Target, a CARD domain-containing protein from Rhabditidae: MAVSCSQAVADIRATQAQHLDSLRPTLHGLNIKDIVPILVARNVLKSYEMGAVYSKDSIEAQVDVLIALLKTKSHWIGPLTDALIRNGQAPVAKKLLELQANA

Starting binder, a nanobody (VHH), numbered sequentially along its chain: QVQLVQSGGGLVQAGGSLRLSCAASVRLSDIAAMGWYRQAPGKQRELVADINFIGIPEYADSGKGRFTISRDNAKNTVYLQMNRLKPEDTAVYYCHALALSAKLGDAWGQGTQVTVSS

A model of the two together, with the target as the first chain:
């Protein structure tokens, strides 16, 4: 940590973005209306970003927009982990926490 | 790979304005977020502004109210308009883009010096 304490926000987003693509199948299997409000409440997404997700006509498109938005954030792992646990996806949440700890 | 070509920058007196441009080798619709970071000597690279694929900008406090980020999808180009420049805005400004595709990853521009004299 001390040796690499200068990692830029851009580098954090790029590193974390790879994990988001792996979540697509899990997010397809959930009701994202149970996920997205948690992300707004935890200040990961803004209200109008939630609107952008919900404006899409299909679950696939909504998940695509959600993933694309999260790729632009640096602080999504904790809040998404909480949302996943609340939605019966503890094994996926544990995997994300392990990826964060090993980063 | 996304390639970014920057233009603009230079020397300006305090109170002046500059516009930075950054052209991407892919359509902006394939980019999750694009914008500028800056690095002053001896400091870490810090966010200045970016704009995401739905057009929502974010600004660092240091430039809020003075800087405006915008995009031109037809030219695959993002602009940073910097007004009321101060000597502390002196830095190398780097364009950055994070592609939507994990295969493309992210990219940095070559850097543009901005120097604000008092």
């Amino acid at each position: 940590m001390a040796v690499s304490c200068s990692q830029a926000v851009a580098d954090i987003r790029a590193t974390q973005a790879q994990h988001l693509d792996s979540l697509r199948p899990t997010l397809h299997g959930l009701n994202i209306k149970d996920i997205v409000p948690i992300l707004v409440a935890r200040n990961v997404l803004k209200s109008y970003e939630m609107g952008a997700v919900y404006s899409k006509d299909s679950i696939e498109a909504q998940v695509d927009v959600l993933i694309a938005l999260l790729k632009t954030k640096s602080h999504w792992i904790g809040p998404l982990t909480d949302a996943l646990i609340r939605n019966g996806q503890a094994p996926v949440a544990k995997k994300l926490l392990e990826l964060q700890a090993n980063a | 790979q996304v390639q970014l070509v920057q233009s603009g920058g230079g020397l300006v007196q305090a109170g002046g304005s500059l516009r930075l441009s950054c052209a991407a080798s892919v359509r902006l619709s394939d980019i999750a977020a694009m914008g500028w970071y800056r690095q002053a000597p001896g400091k870490q690279r810090e966010l200045v502004a970016d704009i995401n694929f739905i057009g929502i900008p974010e600004y660092a406090d240091s430039g809020k109210g003075r800087f405006t980020i915008s995009r031109d999808n037809a030219k695959n180009t993002v602009y940073l308009q910097m007004n009321r420049l101060k000597p502390e805005d002196t830095a190398v400004y780097y364009c950055h883009a994070l592609a939507l595709s994990a295969k493309l990853g992210d990219a940095w521009g070559q850097g543009t010096q901005v120097t604000v004299s008092s």

The site is mostly helical. One stretch of the target supplies Ala10, Asp11, Arg13, Ala14, Ala17 and Asp21, another Tyr48 and Glu49, and a third Val65, Ala68, Leu69, Lys71 and Thr72. The nanobody meets them mainly with its CDR2 and CDR3 loops, helped by CDR1 and the framework.

Every structure and binding change here is computed, with nothing measured in the lab. Each mutant is built from and compared with the parent sequence, the best design up to that point. Mutations are always in the binder.

## Positions 53 and 102

In CDR2, Phe53 rests on the target's Val65, Ala68 and Leu69, while Ala102 in CDR3 grazes target Asp21. What follows from changing phenylalanine 53 to valine and alanine 102 to arginine?

Prediction: Computed binding goes down sharply, and no reliable complex emerges. Valine may be too short to cover the hydrophobic patch, or arginine too large for its spot; the pair cannot tell us which.

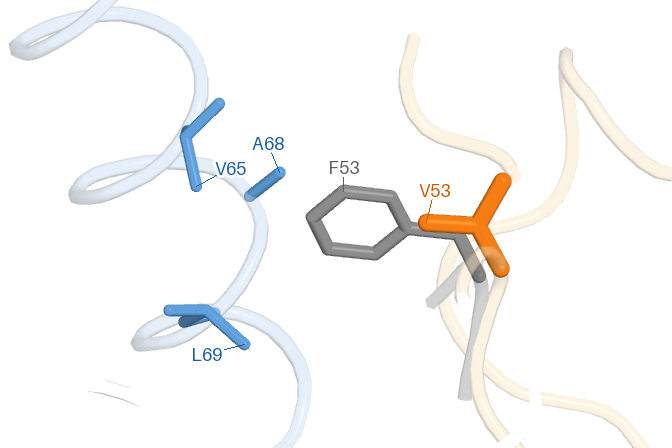
Phenylalanine 53 to valine, laid onto the parent's pose near target Val65, Ala68 and Leu69, with the old side chain gray, the new one orange and target residues blue. Only one of the repeated predictions is pictured each time, with dashes for its possible hydrogen bonds; only those that persist from model to model count as bonds in the text.

## Position 50

Asp50 in CDR2 forms a salt bridge with the target's Arg13. How does aspartate 50 to serine fare?

Prediction: Predicted affinity falls steeply, leaving no trustworthy pose. Serine is shorter and uncharged, so the likely cause is the loss of the arginine's charge partner.

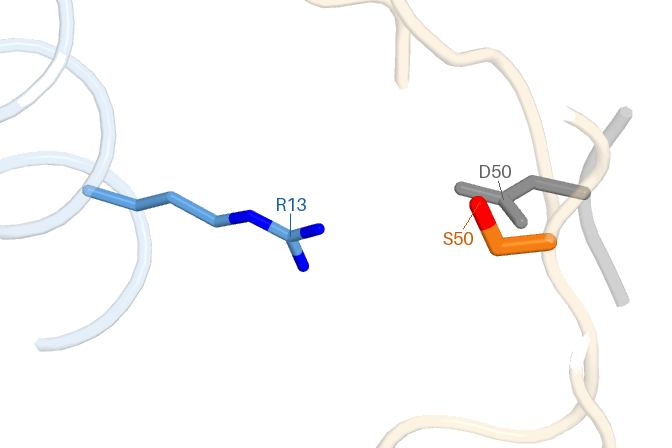
Aspartate 50 to serine, beside target Arg13.

## Position 98

Leu98 in CDR3 sits against target Arg13, Ala14 and Lys71. What does leucine 98 to tyrosine do?

Prediction: It is predicted to be very harmful, and the binder finds no convincing placement. Leucine lies between two stretches of the target, where a rigid ring with a polar tip probably fits poorly.

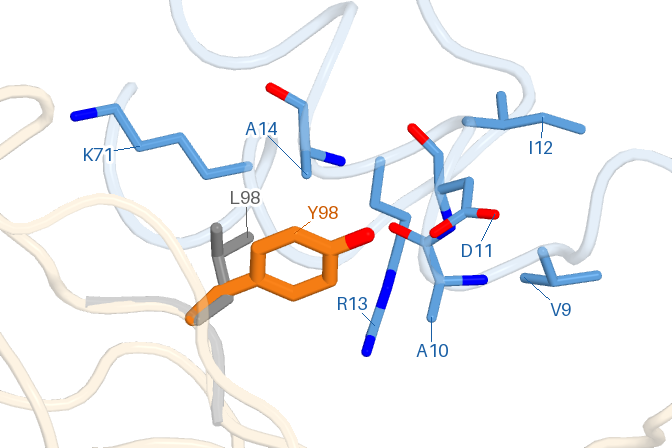
Leucine 98 to tyrosine, laid onto the parent's pose near target Ala10, Arg13, Ala14 and Lys71.

## Position 54

Ile54 in CDR2 only brushes the target's Glu49, Ala52 and Leu69. What about isoleucine 54 to tyrosine?

Prediction: The mutation is predicted to impair binding severely, with no dependable pose. Light contact need not mean spare room, and the ring may crowd the target or disturb the loop.

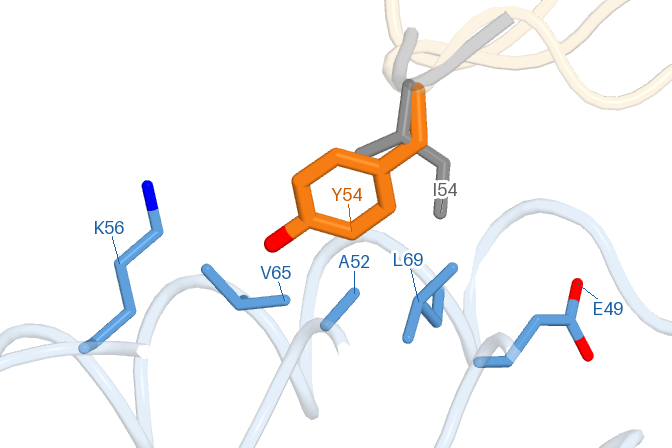
Isoleucine 54 to tyrosine, laid onto the parent's pose near target Glu49, Ala52 and Leu69.

## Position 101

Ser101 in CDR3 makes no lasting contact with the target. What comes of serine 101 to aspartate?

Prediction: Computed binding goes up, and this mutant becomes the parent sequence. The new aspartate lies near target Asp21, a like charge that should repel it, so its own contacts do not explain the gain. The binder's Ala102 now packs against target Ala17, which suggests that the loop settles differently.

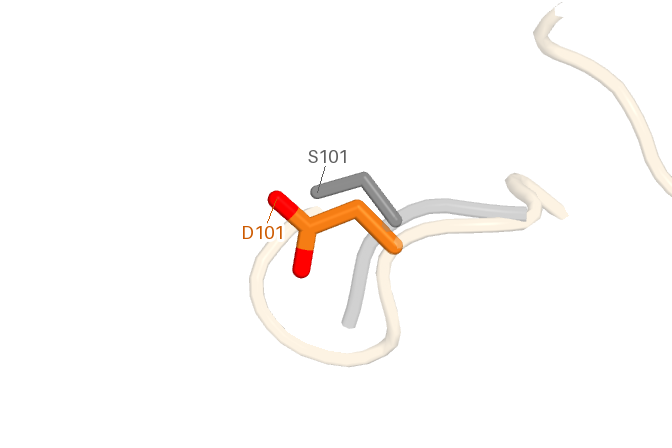
Serine 101 to aspartate, with no target residue close enough to be drawn.

## Positions 53 and 100

Phe53 covers target Val65, Ala68 and Leu69. In CDR3, Leu100 touches target Ala68 and makes a backbone hydrogen bond to Lys71. What if we change phenylalanine 53 to tyrosine and leucine 100 to phenylalanine?

Prediction: Predicted affinity falls, and the binder adopts a different pose. Tyr53 now lies on target Lys94, Leu97 and Glu98, hydrogen bonding to the last, while Phe100 meets target Ile85, Lys94 and Leu97. One or both larger side chains may fit the original site poorly.

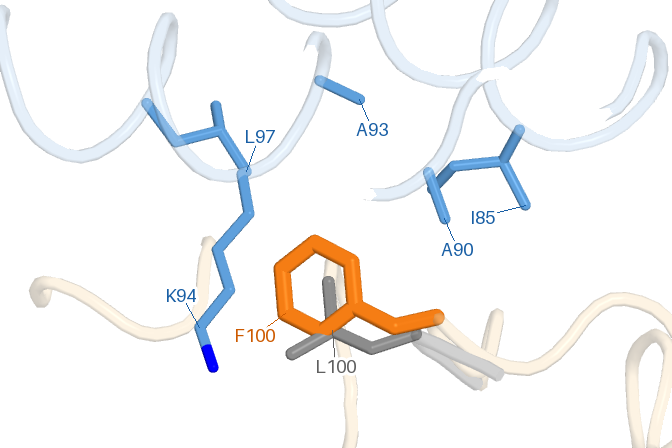
Leucine 100 to phenylalanine, with the parent laid onto the mutant's pose near target Ile85, Lys94 and Leu97.

## Positions 52 and 101

Asn52 in CDR2 lightly touches target Glu49, Leu69 and Thr72, and Asp101 sits near target Asp21. Where do asparagine 52 to arginine and aspartate 101 to histidine lead?

Prediction: Computed binding drops a long way, and no credible complex forms. The charges look favorable on paper, but arginine may be too long here, and histidine replaces an aspartate that was predicted to help. Either could be responsible.

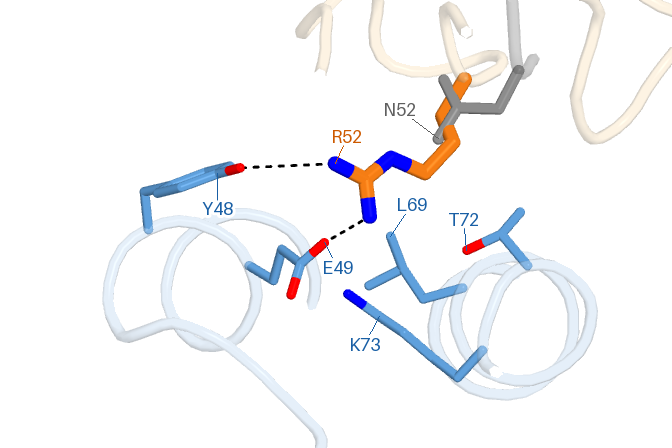
Asparagine 52 to arginine, near target Glu49, Leu69 and Thr72.

## Position 56

Ile56 in CDR2 leans on the target's Tyr48. How does isoleucine 56 to threonine turn out?

Prediction: It is predicted to improve binding and is carried forward. Thr56 keeps the contact with target Tyr48 and adds one with Lys46. Threonine is branched like isoleucine but smaller and polar, which plausibly suits a patch bordered by charged residues.

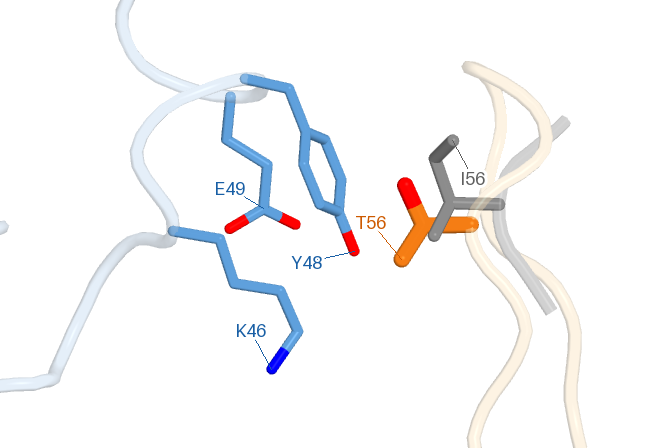
Isoleucine 56 to threonine, near target Lys46, Tyr48 and Glu49.

## Positions 56 and 106

Thr56 contacts target Lys46 and Tyr48. Asp106 in CDR3 rests on target Ala14, close to the like-charged Asp11. What is the effect of threonine 56 to isoleucine with aspartate 106 to glutamate?

Prediction: The pair is predicted to be very harmful. Ile56 touches target Tyr48 and Glu49. Glu106 keeps its predecessor's neighbors and adds a hydrogen bond to the backbone of target Asp11. Elsewhere, the binder's Tyr37, Arg45 and Ile54 lose contact with target Ser6, Gln7 and Glu49, respectively. Undoing the threonine probably costs something, and the longer acid may also displace the binder.

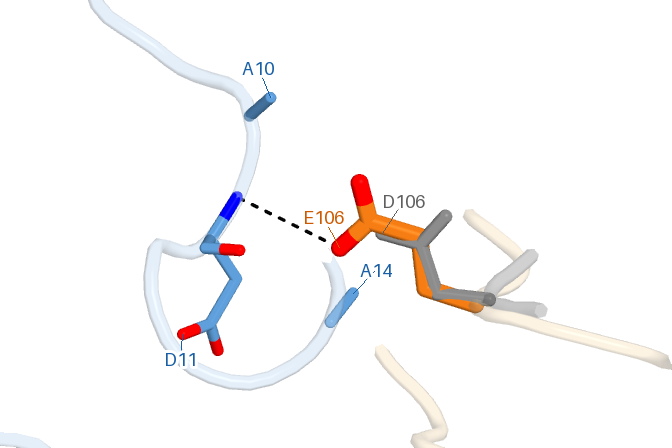
Aspartate 106 to glutamate, near target Ala10, Asp11 and Ala14.

## Positions 54 and 55

In this parent, Ile54 packs against target Glu49, Ala52 and Leu69, while Gly55 has no regular partner. What do isoleucine 54 to valine and glycine 55 to serine bring?

Prediction: Predicted affinity rises, and both mutations join the parent sequence. Val54 packs only on target Glu49, and Ser55 skims Tyr48. The binder's Asn52 gains a hydrogen bond to target Thr72, although its Tyr37 and Trp108 lose contact with target Ser6 and Gln7. CDR2 may be seated better, but neither mutation can be credited alone.

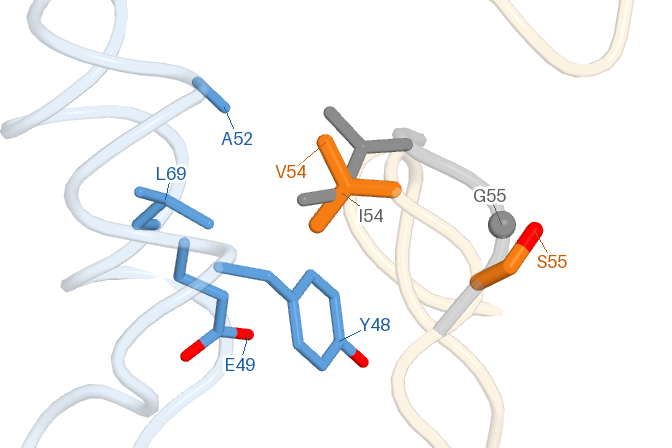
Isoleucine 54 to valine and glycine 55 to serine, near target Tyr48, Glu49, Ala52 and Leu69.

## Positions 57 and 100

Pro57 in CDR2 has no consistent target contact, and Leu100 still touches target Ala68 and bonds to Lys71 through the backbone. What happens with proline 57 to arginine and leucine 100 to glutamine?

Prediction: Computed binding goes up, making this the new parent sequence. Arg57 finds no steady partner either. Gln100 keeps the backbone bond but gives up the packing on target Ala68, and the binder's Trp108 regains target Gln7. These contacts do not clearly explain the gain, though leucine's packing appears dispensable.

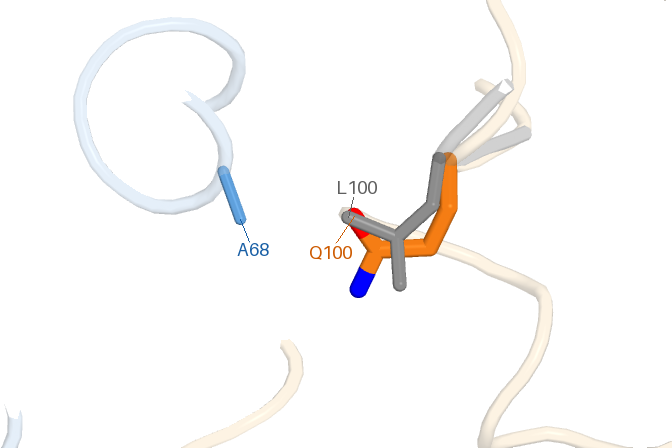
Leucine 100 to glutamine, beside target Ala68.

## Position 102

Ala102 now nestles against target Ala17, Gln18 and Asp21, with a backbone hydrogen bond to Asp21. How does alanine 102 to leucine compare?

Prediction: Predicted affinity falls sharply. Leu102 still touches target Gln18 and Asp21 but loses Ala17 and the hydrogen bond. The binder's Leu98 also leaves target Arg13, and its Asp101 moves away from Asp21. The larger side chain seems to prop CDR3 off the helix.

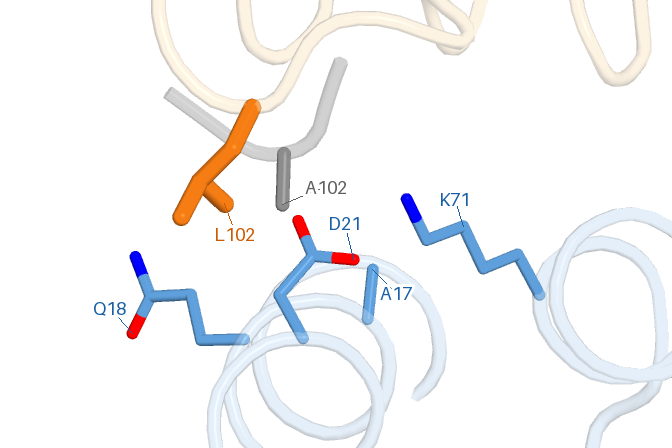
Alanine 102 to leucine, near target Ala17, Gln18 and Asp21.

## Positions 100 and 102

Gln100 and Ala102 make backbone hydrogen bonds to target Lys71 and Asp21, respectively. What results from glutamine 100 to tryptophan plus alanine 102 to tryptophan?

Prediction: They are predicted to impair binding greatly, and no reliable pose remains. Since leucine already seems too big at 102, tryptophan there could be enough to explain it, leaving the effect at 100 uncertain.

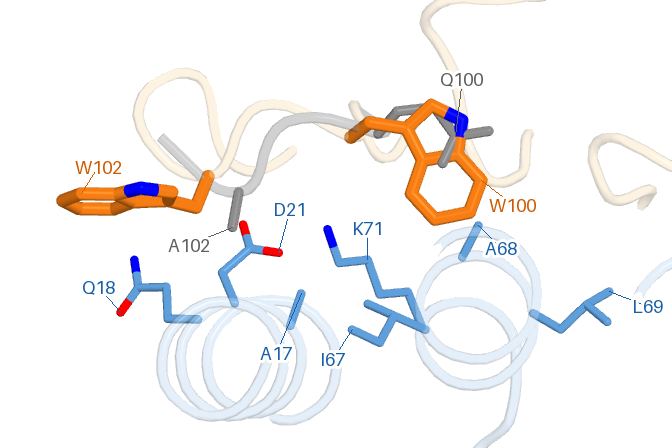
Glutamine 100 and alanine 102 to tryptophan, laid onto the parent's pose near target Ala17, Asp21, Ala68 and Lys71.

## Proline at position 52

Asn52 now hydrogen bonds to target Glu49 and Thr72 and also packs on Thr72. What does asparagine 52 to proline do?

Prediction: Computed binding goes down steeply, without a convincing complex. Proline's side chain cannot form those bonds, and its ring may also bend CDR2 out of shape.

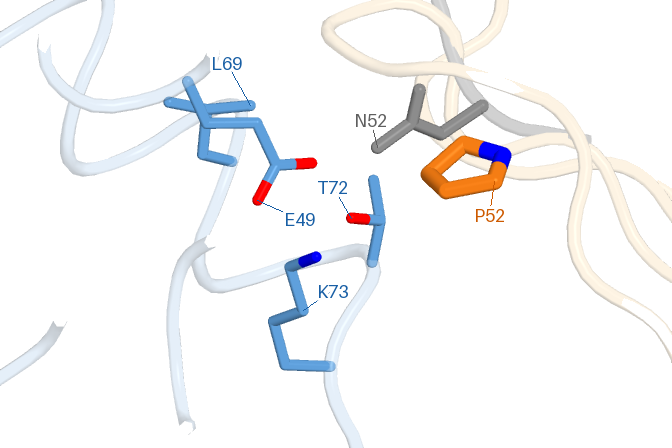
Asparagine 52 to proline, laid onto the parent's pose near target Glu49 and Thr72.

## Leucine at position 52

With the same bonds to target Glu49 and Thr72 in place in the parent, what about asparagine 52 to leucine?

Prediction: This too is predicted to be very harmful, with no dependable placement. Leucine roughly matches asparagine's shape and leaves the backbone flexible, which points to the polar amide as the feature that matters.

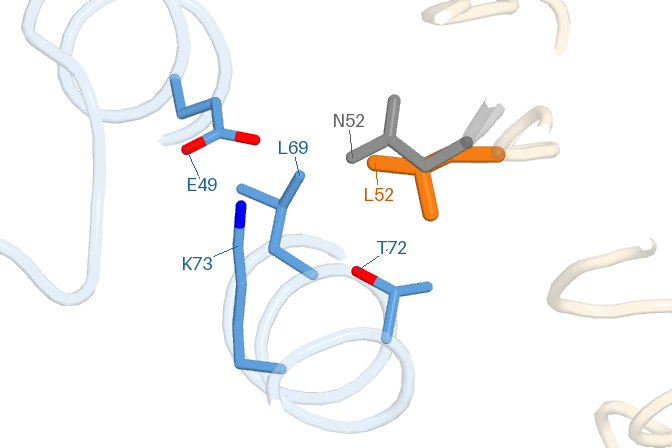
Asparagine 52 to leucine, near target Glu49, Leu69 and Thr72.

## Positions 50 and 106

Asp50 pairs with target Arg13, while Asp106 touches target Ala14 and sits near Asp11. How do aspartate 50 to serine and aspartate 106 to glycine fare together?

Prediction: Predicted affinity falls far below the parent's. Ser50 scarcely reaches target Arg13, and Gly106 has no lasting contact. Any relief from removing a like charge fails to offset the losses. The broken salt bridge is the likely main cause, given the earlier result for Ser50 alone.

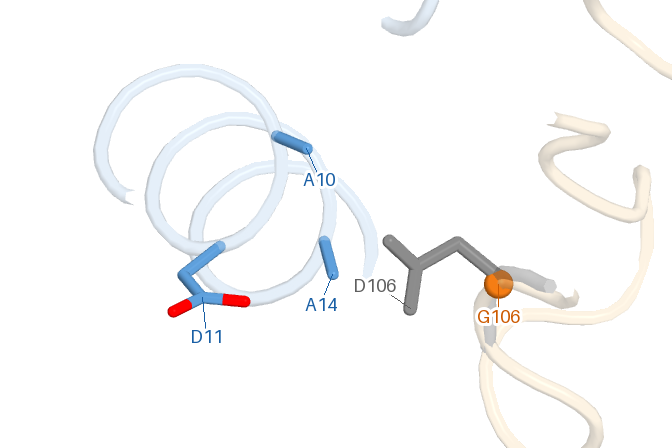
Aspartate 106 to glycine, near target Ala10, Asp11 and Ala14.

## Positions 52 and 102

Asn52 bonds to target Glu49 and Thr72, and Ala102 lies against target Ala17, Gln18 and Asp21. What follows from asparagine 52 to threonine with alanine 102 to proline?

Prediction: Computed binding goes down heavily. Thr52 packs on target Thr72 but makes neither hydrogen bond. Pro102 touches only target Asp21 and, lacking a backbone NH, no longer bonds to it. The binder's Asp101 also draws away from target Asp21, and its Trp108 from Gln7. Lost hydrogen bonds in either loop could account for the drop.

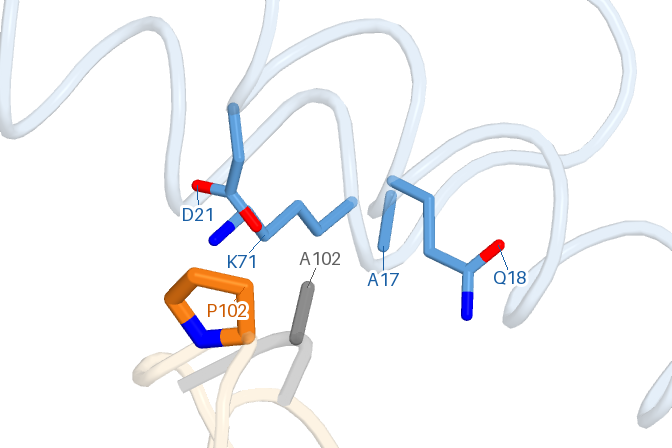
Alanine 102 to proline, near target Ala17, Gln18 and Asp21.

## Positions 54 and 100

Val54 now just grazes target Tyr48, Glu49 and Leu69, and Gln100 holds its backbone bond to target Lys71. What comes of valine 54 to aspartate and glutamine 100 to phenylalanine?

Prediction: The pair is predicted to impair binding severely, and no trustworthy pose appears. Aspartate may be repelled by target Glu49, or the ring at 100 may crowd the interface; their effects cannot be separated.

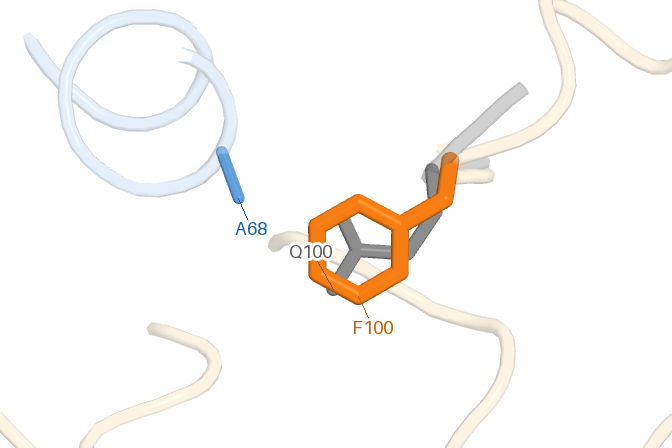
Glutamine 100 to phenylalanine, laid onto the parent's pose beside target Ala68.

## What this target wants

The best design overall carries isoleucine 54 to valine, glycine 55 to serine, isoleucine 56 to threonine, proline 57 to arginine, leucine 100 to glutamine and serine 101 to aspartate. Its predicted binding is far better than the starting binder's, and its interface is modelled with confidence.

Final sequence: QVQLVQSGGGLVQAGGSLRLSCAASVRLSDIAAMGWYRQAPGKQRELVADINFVSTREYADSGKGRFTISRDNAKNTVYLQMNRLKPEDTAVYYCHALAQDAKLGDAWGQGTQVTVSS

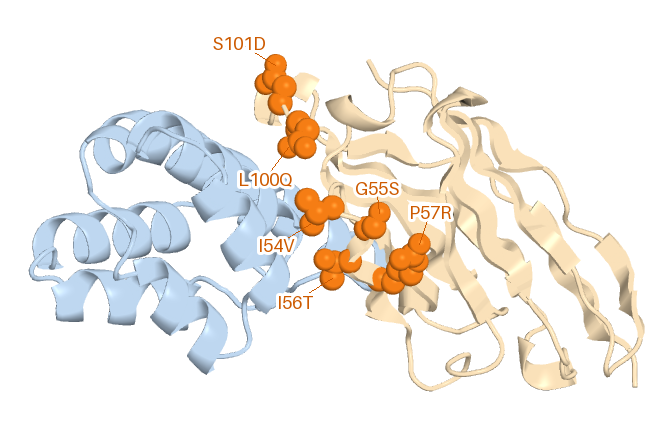
The whole final complex, with the target pale blue, the binder pale orange and the side chains that differ from the start as orange spheres.

In CDR2, the predictions favor aspartate at 50 to pair with target Arg13, and asparagine at 52 to hydrogen bond with target Glu49 and Thr72. They favor keeping Phe53 over target Ala68, Leu69 and Thr72, although it was never changed alone. A modest aliphatic side chain suits 54, and a small polar one suits 56, where threonine ends up touching target Lys46 and bonding to Glu49.

In CDR3, they favor leucine at 98 against target Arg13 and Ala14, glutamine or leucine at 100 with its backbone bond to target Lys71, and a small alanine at 102 lying close to target Ala17, Gln18 and Asp21. Aspartate at 101 is predicted to help despite the nearby like charge, and neither mutant that replaces Asp106 improves on its parent. Around these loops, the binder's Ala33 rests on target Thr72, His96 and Trp108 on Ala10, and Gln44 on Cys5.

The predictions argue against removing the salt bridge at 50 or the amide at 52, enlarging 102, or adding aromatic rings at 54 and 98. Rings at 100 also look unpromising, though they appear only in paired mutations. Overall, they favor compact side chains that let both loops lie close to the target and keep their polar bonds.